The target is a DUF6514 family protein from Clostridium.

Target sequence: MLLNREVTTQYSHNSERKYIYRITEDLLDGIKEYGIEVIREDKSEGIITRCVREEVKHISSKKEWVFQILSILSRNEVSPIHLVDVIGEYMDSSSCLV

Starting binder sequence: MSKEERKKELEDLILDYFNFFKKFKLKENKIKKYAELFKEKLVEELGLSKEKAIEIAKILFKEAKEGIKNGKKGIEVAKELAKKYQ

Here is the predicted structure of the unmutated complex.
Amino acid sequence: MLLNREVTTQYSHNSERKYIYRITEDLLDGIKEYGIEVIREDKSEGIITRCVREEVKHISSKKEWVFQILSILSRNEVSPIHLVDVIGEYMDSSSCLV
Amino acid sequence: MSKEERKKELEDLILDYFNFFKKFKLKENKIKKYAELFKEKLVEELGLSKEKAIEIAKILFKEAKEGIKNGKKGIEVAKELAKKYQ
Repeated sequence: MLLNREVTTQYSHNSERKYIYRITEDLLDGIKEYGIEVIREDKSEGIITRCVREEVKHISSKKEWVFQILSILSRNEVSPIHLVDVIGEYMDSSSCLV
Repeated sequence: MSKEERKKELEDLILDYFNFFKKFKLKENKIKKYAELFKEKLVEELGLSKEKAIEIAKILFKEAKEGIKNGKKGIEVAKELAKKYQ
């Protein structure tokens, strides 16, 4: 199971965005919980010009569920700025798929 | 925030939402939800008027929807809108 995924998109001549999707873990009241971190790295002419990061902790204690969410995020190239809202849709309506 | 910094932040936000609307296959009601969030960020984070935010959002959604057909790049849309509405 890959806990770390990378997607790169060229958006103009010599400029690209790289998305990094990672499963994270920590403890919530002694229980192991999994979260997701998304990083966007912008490069221009090989130099990183901007980095944006967002993390949602404590999504679930079920690693396989969080991994399914990670797969959806990476497949759709979801940016850090949309992370909280997109995850919220899955947390609020676990049987409803987008 | 300087005028140039605001223009760059506007370009960045527009590009992110353009890519989101283009890549993430959303139903109509969810597009409206994220369009409202986009407008809120334009007003609250970048200090744009509500009227400018509405105009930007309408153009962005139209270009993201039609850009699939015409191959128009998100960075082009972002630069045009940031220049016009800065």

All structures and binding effects described here are computed estimates that await experimental confirmation.

## Mutant 1

Should K25->V/Y34->L be adopted, the target is predicted to be held more weakly. Binder K25, in a loop, has no stable partner, but Y34 in helix 2 lies against target D85 and E89 and hydrogen-bonds to E89. Leucine cannot form that bond, which may explain the loss, although the mutant cannot be placed reliably on the target. The starting design remains the current lead.

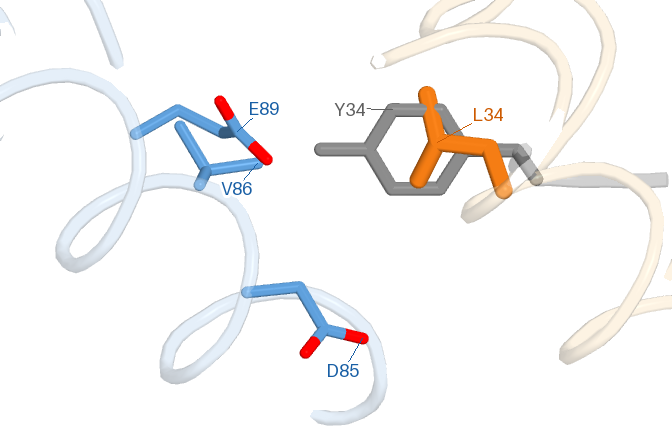
Y34->L near target D85, V86 and E89, with the old side chain gray, the new one orange and target residues blue. Dashes in these pictures mark polar contacts in a single prediction; a bond that most other predictions lack is treated as absent in the text.

## Mutant 2

With D16->Y/F20->S, the binder's predicted affinity falls. In helix 1, D16 forms salt bridges with target R17 and R40 and a hydrogen bond with S79, while binder F20 rests on target H82 and V86. The swaps remove both a complementary charge and a hydrophobic surface, and no dependable binding mode emerges. Either loss could be responsible, and neither swap is kept.

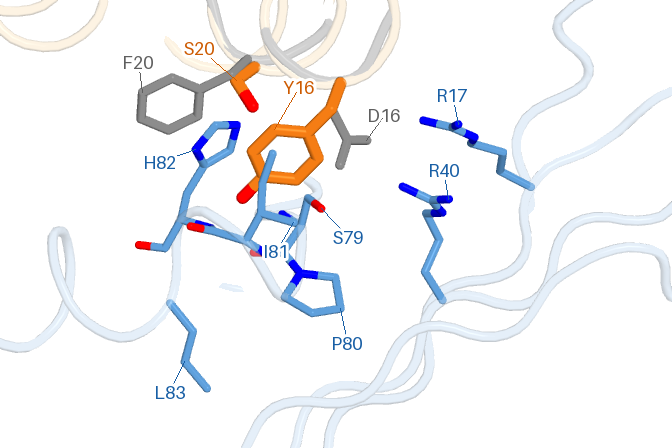
D16->Y/F20->S laid onto the earlier pose, with target R17, R40, S79 and H82.

## Mutant 3

For D12->S/F20->M, the computed outcome is essentially no change in engagement. Binder D12 in helix 1 pairs with target R17, R40 and R50, but also sits near the like-charged D42. Serine gives up the salt bridges and hydrogen-bonds to R17, perhaps recovering some of the cost through reduced repulsion. Methionine, flexible and hydrophobic, preserves the contacts with target H82 and V86. Binder K30 loses its salt bridge to target E89, and the current lead stands.

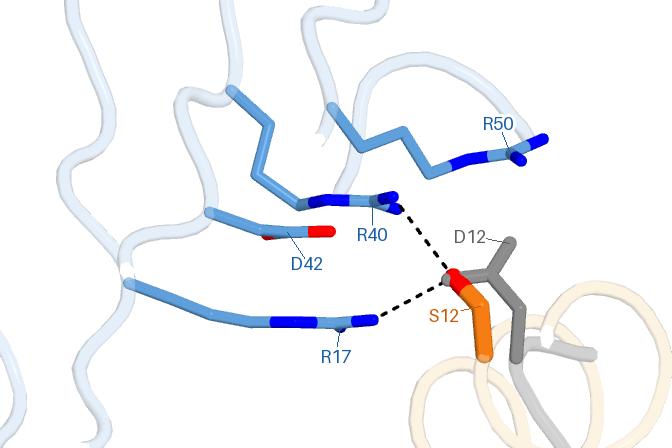
D12->S among target R17, R40, D42 and R50.

## Mutant 4

The modelled effect of F20->P/Y34->L on binding is detrimental. Proline removes the ring that meets target H82 and V86 and, lacking a backbone amide hydrogen, may distort helix 1. Leucine again forfeits the hydrogen bond to target E89. The resulting complex is too uncertain to read, and the pair is dropped.

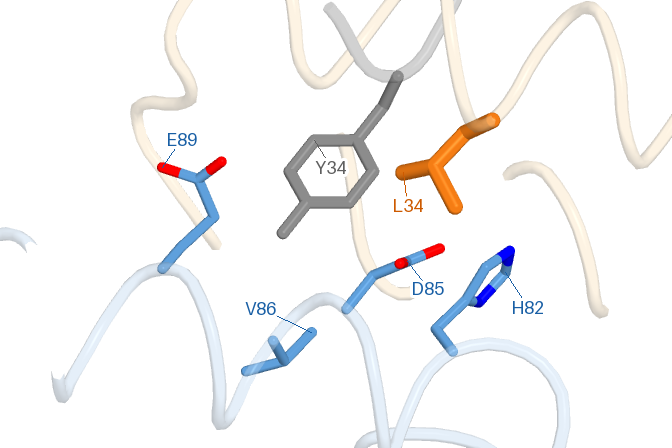
Y34->L beside target H82, D85, V86 and E89.

## Mutant 5

In silico, F38->L/K41->R should raise affinity for the target. Neither helix 2 position has a steady target contact beforehand, and L38 still has none. R41, however, hydrogen-bonds to the backbone of target I81, plausibly because arginine reaches farther than lysine and offers more donors. Binder K23 also gains contact with target N76. The swaps are not tested separately, and both enter the current lead.

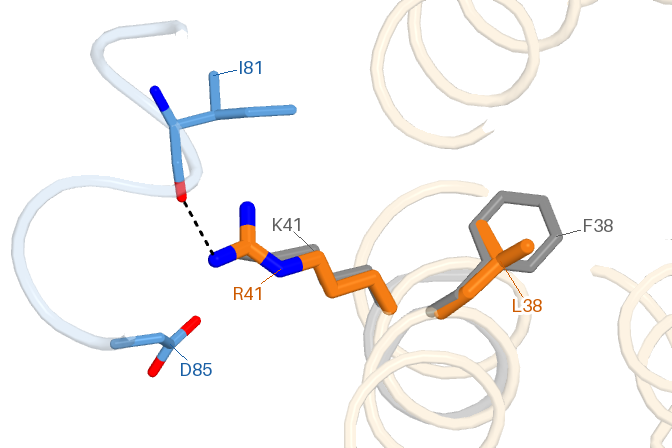
F38->L/K41->R with target I81 and D85.

## Mutant 6

Should F20->W/Y34->D be adopted, the target is expected to be held far more weakly. Tryptophan may be too bulky for the place F20 occupies against target H82 and V86. Aspartate replaces a ring lying on target D85 with a negative charge likely to repel it. Both explanations are inferences, since no reliable complex forms, and the current lead is unchanged.

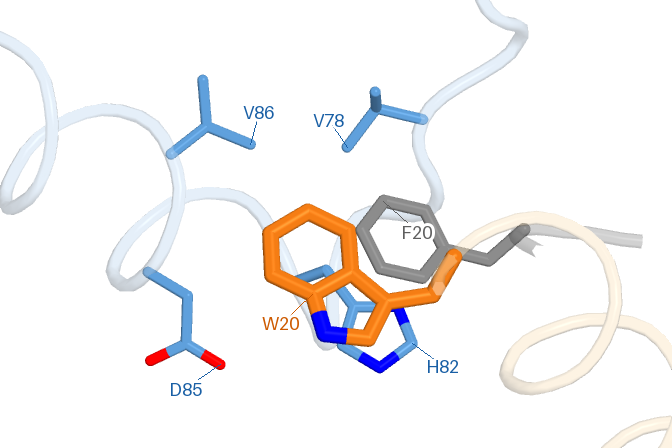
F20->W beside target V78, H82, D85 and V86.

## Mutant 7

The binder is modified through L13->W/L15->E, and its predicted affinity falls sharply. In helix 1, L13 only grazes target I81, whereas L15 sits against target Y11 and R17. Glutamate might seem a good partner for that arginine, but it sacrifices hydrophobic surface, and tryptophan may crowd its neighbours. The mutant finds no clear placement and is set aside.

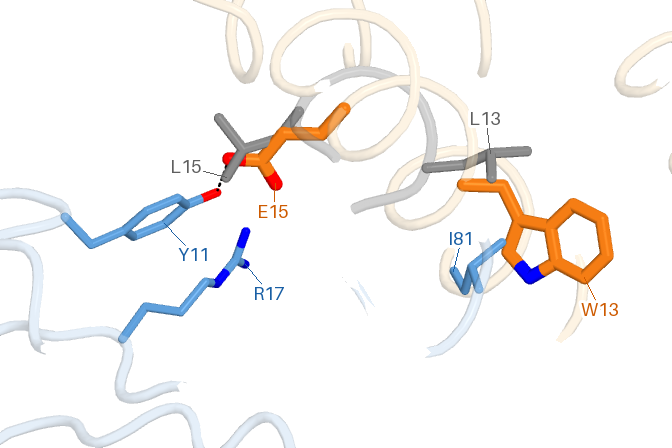
L13->W/L15->E with target Y11, R17 and I81.

## Mutant 8

The computed outcome of F24->V/Y34->I is a large loss of engagement. In the current lead, F24 at the end of helix 1 touches target I72, N76 and V86, and Y34 covers target D85. Smaller, beta-branched side chains may be unable to replace both rings at once, though the new contacts cannot be established. Neither swap is retained.

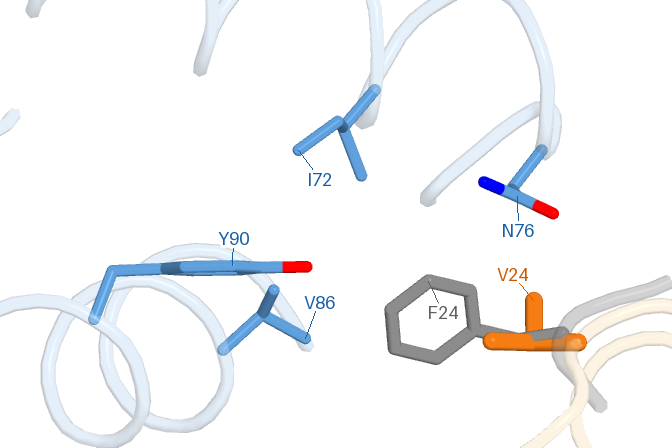
F24->V laid onto the earlier pose, near target I72, N76, V86 and Y90.

## Mutant 9

The effect of L13->Y/L15->V on predicted binding is strongly detrimental. Valine keeps position 15 hydrophobic, but has less reach toward target Y11 and R17 and suits a helix less well. Tyrosine adds bulk where leucine scarcely meets target I81. Either could explain why the binder lacks a well-defined position, and both are discarded.

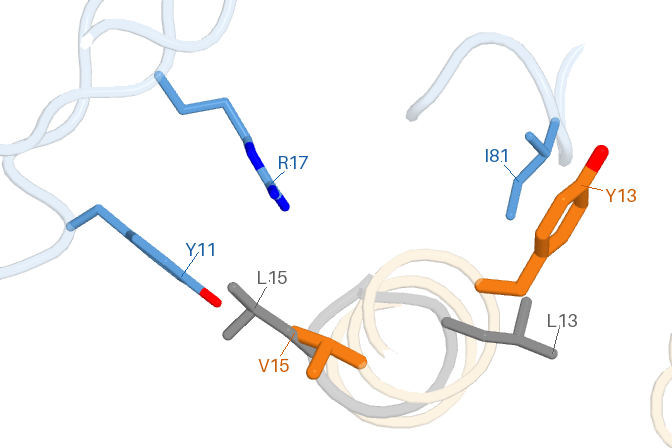
L13->Y/L15->V near target Y11, R17 and I81.

## Mutant 10

In silico, L15->E/F20->V should greatly lower affinity. The swaps alter two packing sites along helix 1, one facing target Y11 and R17 and the other target H82 and V86. A charge at the first and a short side chain at the second probably leave too little nonpolar contact. No trustworthy arrangement results, so the current lead stays.

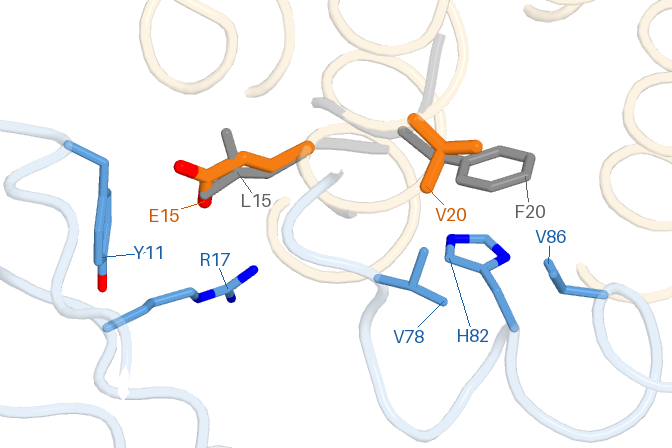
L15->E/F20->V laid onto the earlier pose, with target Y11, R17, H82 and V86.

## Mutant 11

Should K23->H/F24->T be adopted, the target is predicted to be held about as tightly. Binder K23 in helix 1 forms a salt bridge with target E77; histidine instead hydrogen-bonds to target E89 and touches N76 and V86. Threonine gives up the packing of F24 and only brushes target E89.

The binder shifts, bringing its D16 against target S79 and its N19 against target E77, with a hydrogen bond to that residue's backbone. In exchange, binder D12 and K33 lose salt bridges to target R40 and E89, respectively, and binder Y17 leaves target I81. Gains and losses apparently cancel, and the pair is not carried forward.

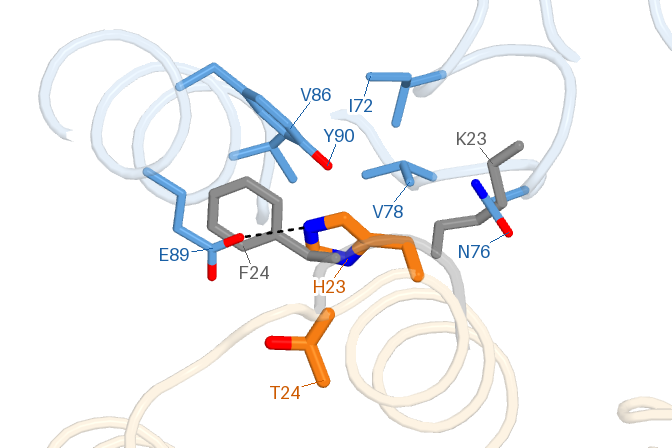
K23->H/F24->T, with the old binder laid onto the new pose, near target I72, N76, V86 and E89.

## Mutant 12

With L15->I/F20->L, the binder's modelled affinity drops steeply. Both swaps preserve hydrophobicity, yet the binder no longer settles convincingly on the target. Isoleucine moves the branch point of the side chain facing target Y11 and R17, and leucine replaces the flat ring against target H82 and V86. Shape therefore seems to matter at one or both sites. The current lead is retained.

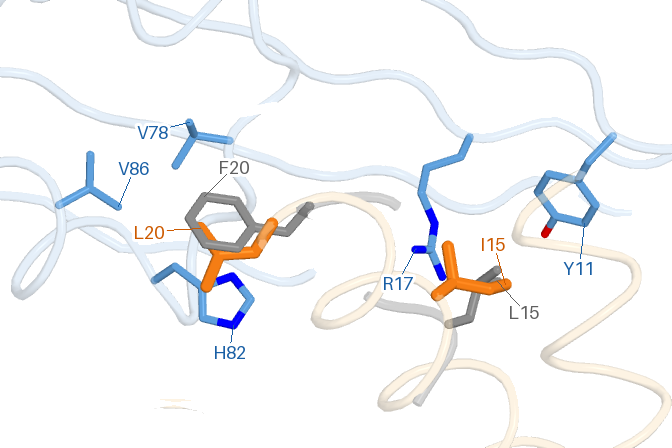
L15->I/F20->L with target Y11, R17, H82 and V86.

## Mutant 13

For F24->D/Y34->R, the predicted outcome is a large loss of engagement. Aspartate brings a charge to a position facing the nonpolar target residues I72 and V86, where burial would probably be costly. Arginine could in principle pair with target D85, but there is no credible complex to show that it does. Both swaps are rejected.

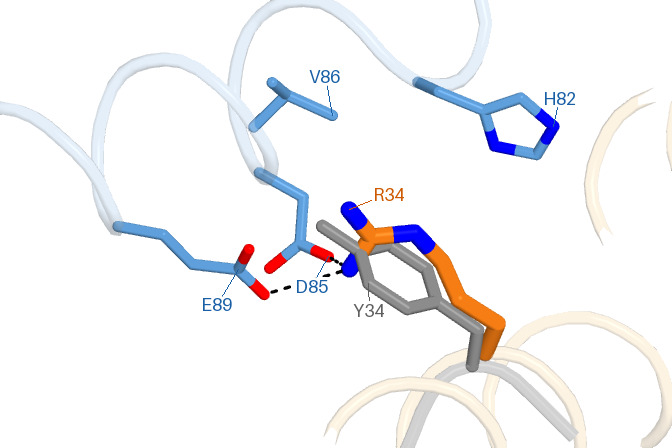
Y34->R near target H82, D85, V86 and E89.

## Mutant 14

The computed effect of K23->Y/F61->A on binding is strongly favorable. Position 23 trades its contacts with target N76 and E77, including the salt bridge, for packing against target I72 and V86, a nonpolar patch suited to a ring. The binder shifts so that its N19 hydrogen-bonds to the backbone of target E77 and its D16 presses against target S79. Binder Y17 and R41 lose their contacts with target I81, and binder F24 leaves target N76.

Position 61, in helix 3, has no lasting target contact before or after. The new packing is the more visible explanation, but removing a large side chain could also reshape the binder. Both swaps join the current lead.

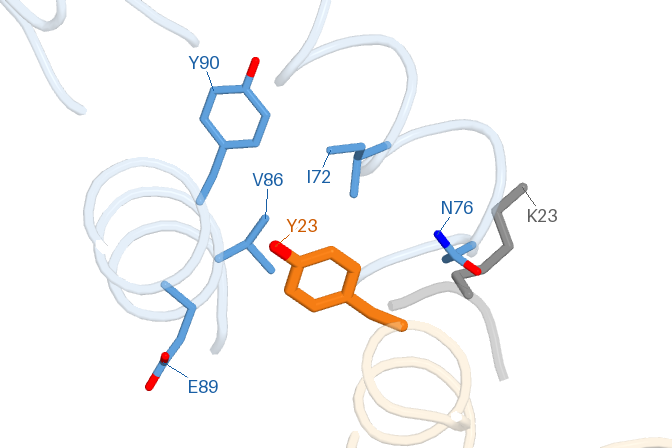
K23->Y, with the old binder laid onto the new pose, near target I72, N76 and V86.

## Mutant 15

In silico, Y23->V/E55->K should raise affinity. Valine keeps the contact with target I72, exchanges V86 for N76 and L97, and forms a backbone-to-backbone hydrogen bond with target V98. Binder F24, K25 and K27 also gain contacts with target L97, V98 and C96, respectively. The smaller side chain may make room for the target's C-terminal tail. Position 55 in helix 3 has no steady partner in either form, although its charge reversal could act at a distance. The pair is added to the current lead.

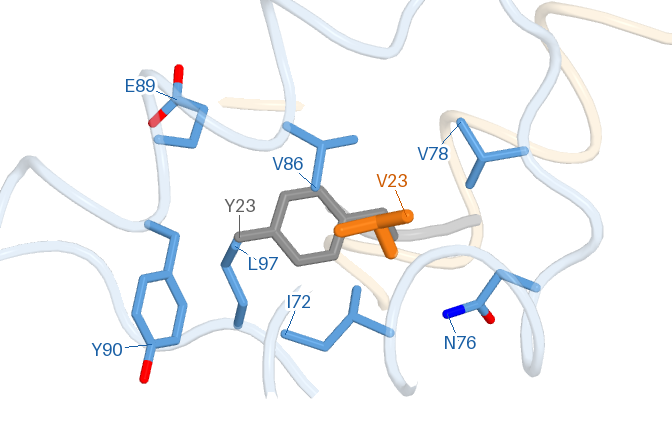
Y23->V among target I72, N76, V86 and L97.

## Mutant 16

Should F20->P/V23->F be adopted, the target is expected to be held much more weakly. Binder F20 now lies against target H82, D85 and V86, so proline threatens both this packing and the helix. Phenylalanine at 23 might displace the target's tail, but the similar tyrosine is accommodated in mutant 14, making proline the likelier cause. The bound geometry is unresolved, and neither swap is kept.

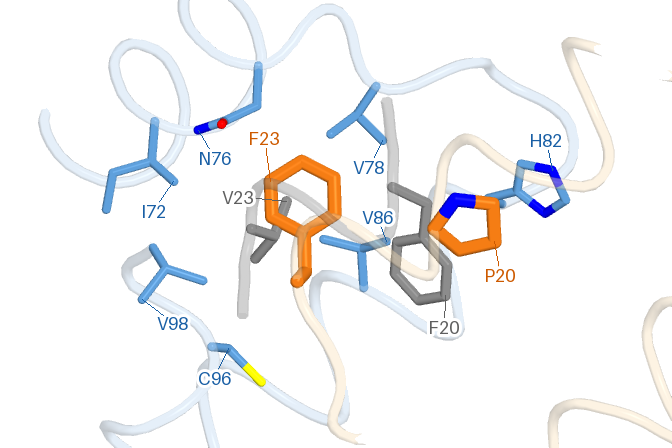
F20->P/V23->F with target I72, N76, H82, V86 and V98.

## Mutant 17

The binder is modified through F20->R/Y34->F, and its predicted affinity falls sharply. Arginine puts a charge where a hydrophobic ring meets target H82, D85 and V86. Phenylalanine preserves the ring at 34 but lacks the hydroxyl for a hydrogen bond to target E89. Either change could account for the poorly defined complex, and the current lead stands.

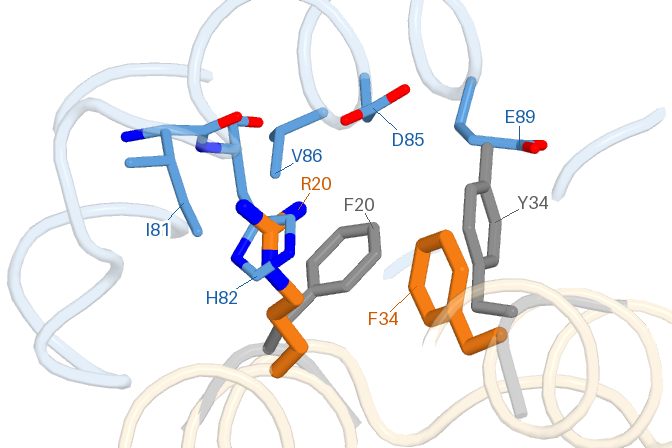
F20->R/Y34->F laid onto the earlier pose, with target H82, D85, V86 and E89.

## The final design

The best design overall is mutant 15, which differs from the start by K23->V/F38->L/K41->R/E55->K/F61->A. Its interface is modelled with confidence, and its predicted binding is far better than that of the starting design.

Final binder sequence: MSKEERKKELEDLILDYFNFFKVFKLKENKIKKYAELLKERLVEELGLSKEKAIKIAKILAKEAKEGIKNGKKGIEVAKELAKKYQ

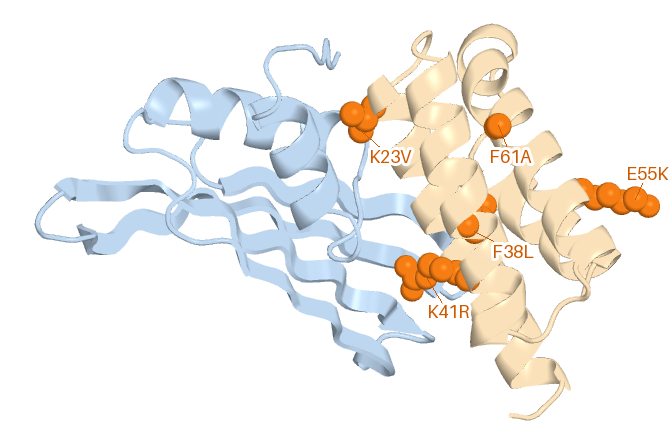
The final complex, with the target pale blue, the binder pale orange and side chains that differ from the start as orange spheres.

## What the target wants

The predictions favor a binder whose first helix presents acidic residues followed by a hydrophobic stretch. Binder E9, D12 and D16 complement the target's cluster of R17, R40 and R50, although serine at 12 is tolerated alongside methionine at 20. Leucine is favored at 15, against target Y11, and phenylalanine or possibly methionine at 20, against target H82 and V86.

At position 23, the best designs place an uncharged side chain against target I72. Valine there accompanies additional contacts between binder F24, K25 and K27 and the target's tail. In helix 2, the predictions favor tyrosine at 34, which offers both a ring and a hydrogen bond to the target's acidic D85 and E89 surface, supported by lysines at 30 and 33.

The changes to avoid are proline within helix 1, bulky aromatics at 13, loss of the acid at 16, acidic residues at 15, 24 or 34, and even conservative replacements of L15 or Y34. At 20, every replacement but methionine accompanies weaker predicted binding. Because the swaps all come in pairs, these preferences are firmer for the combinations than for any single residue.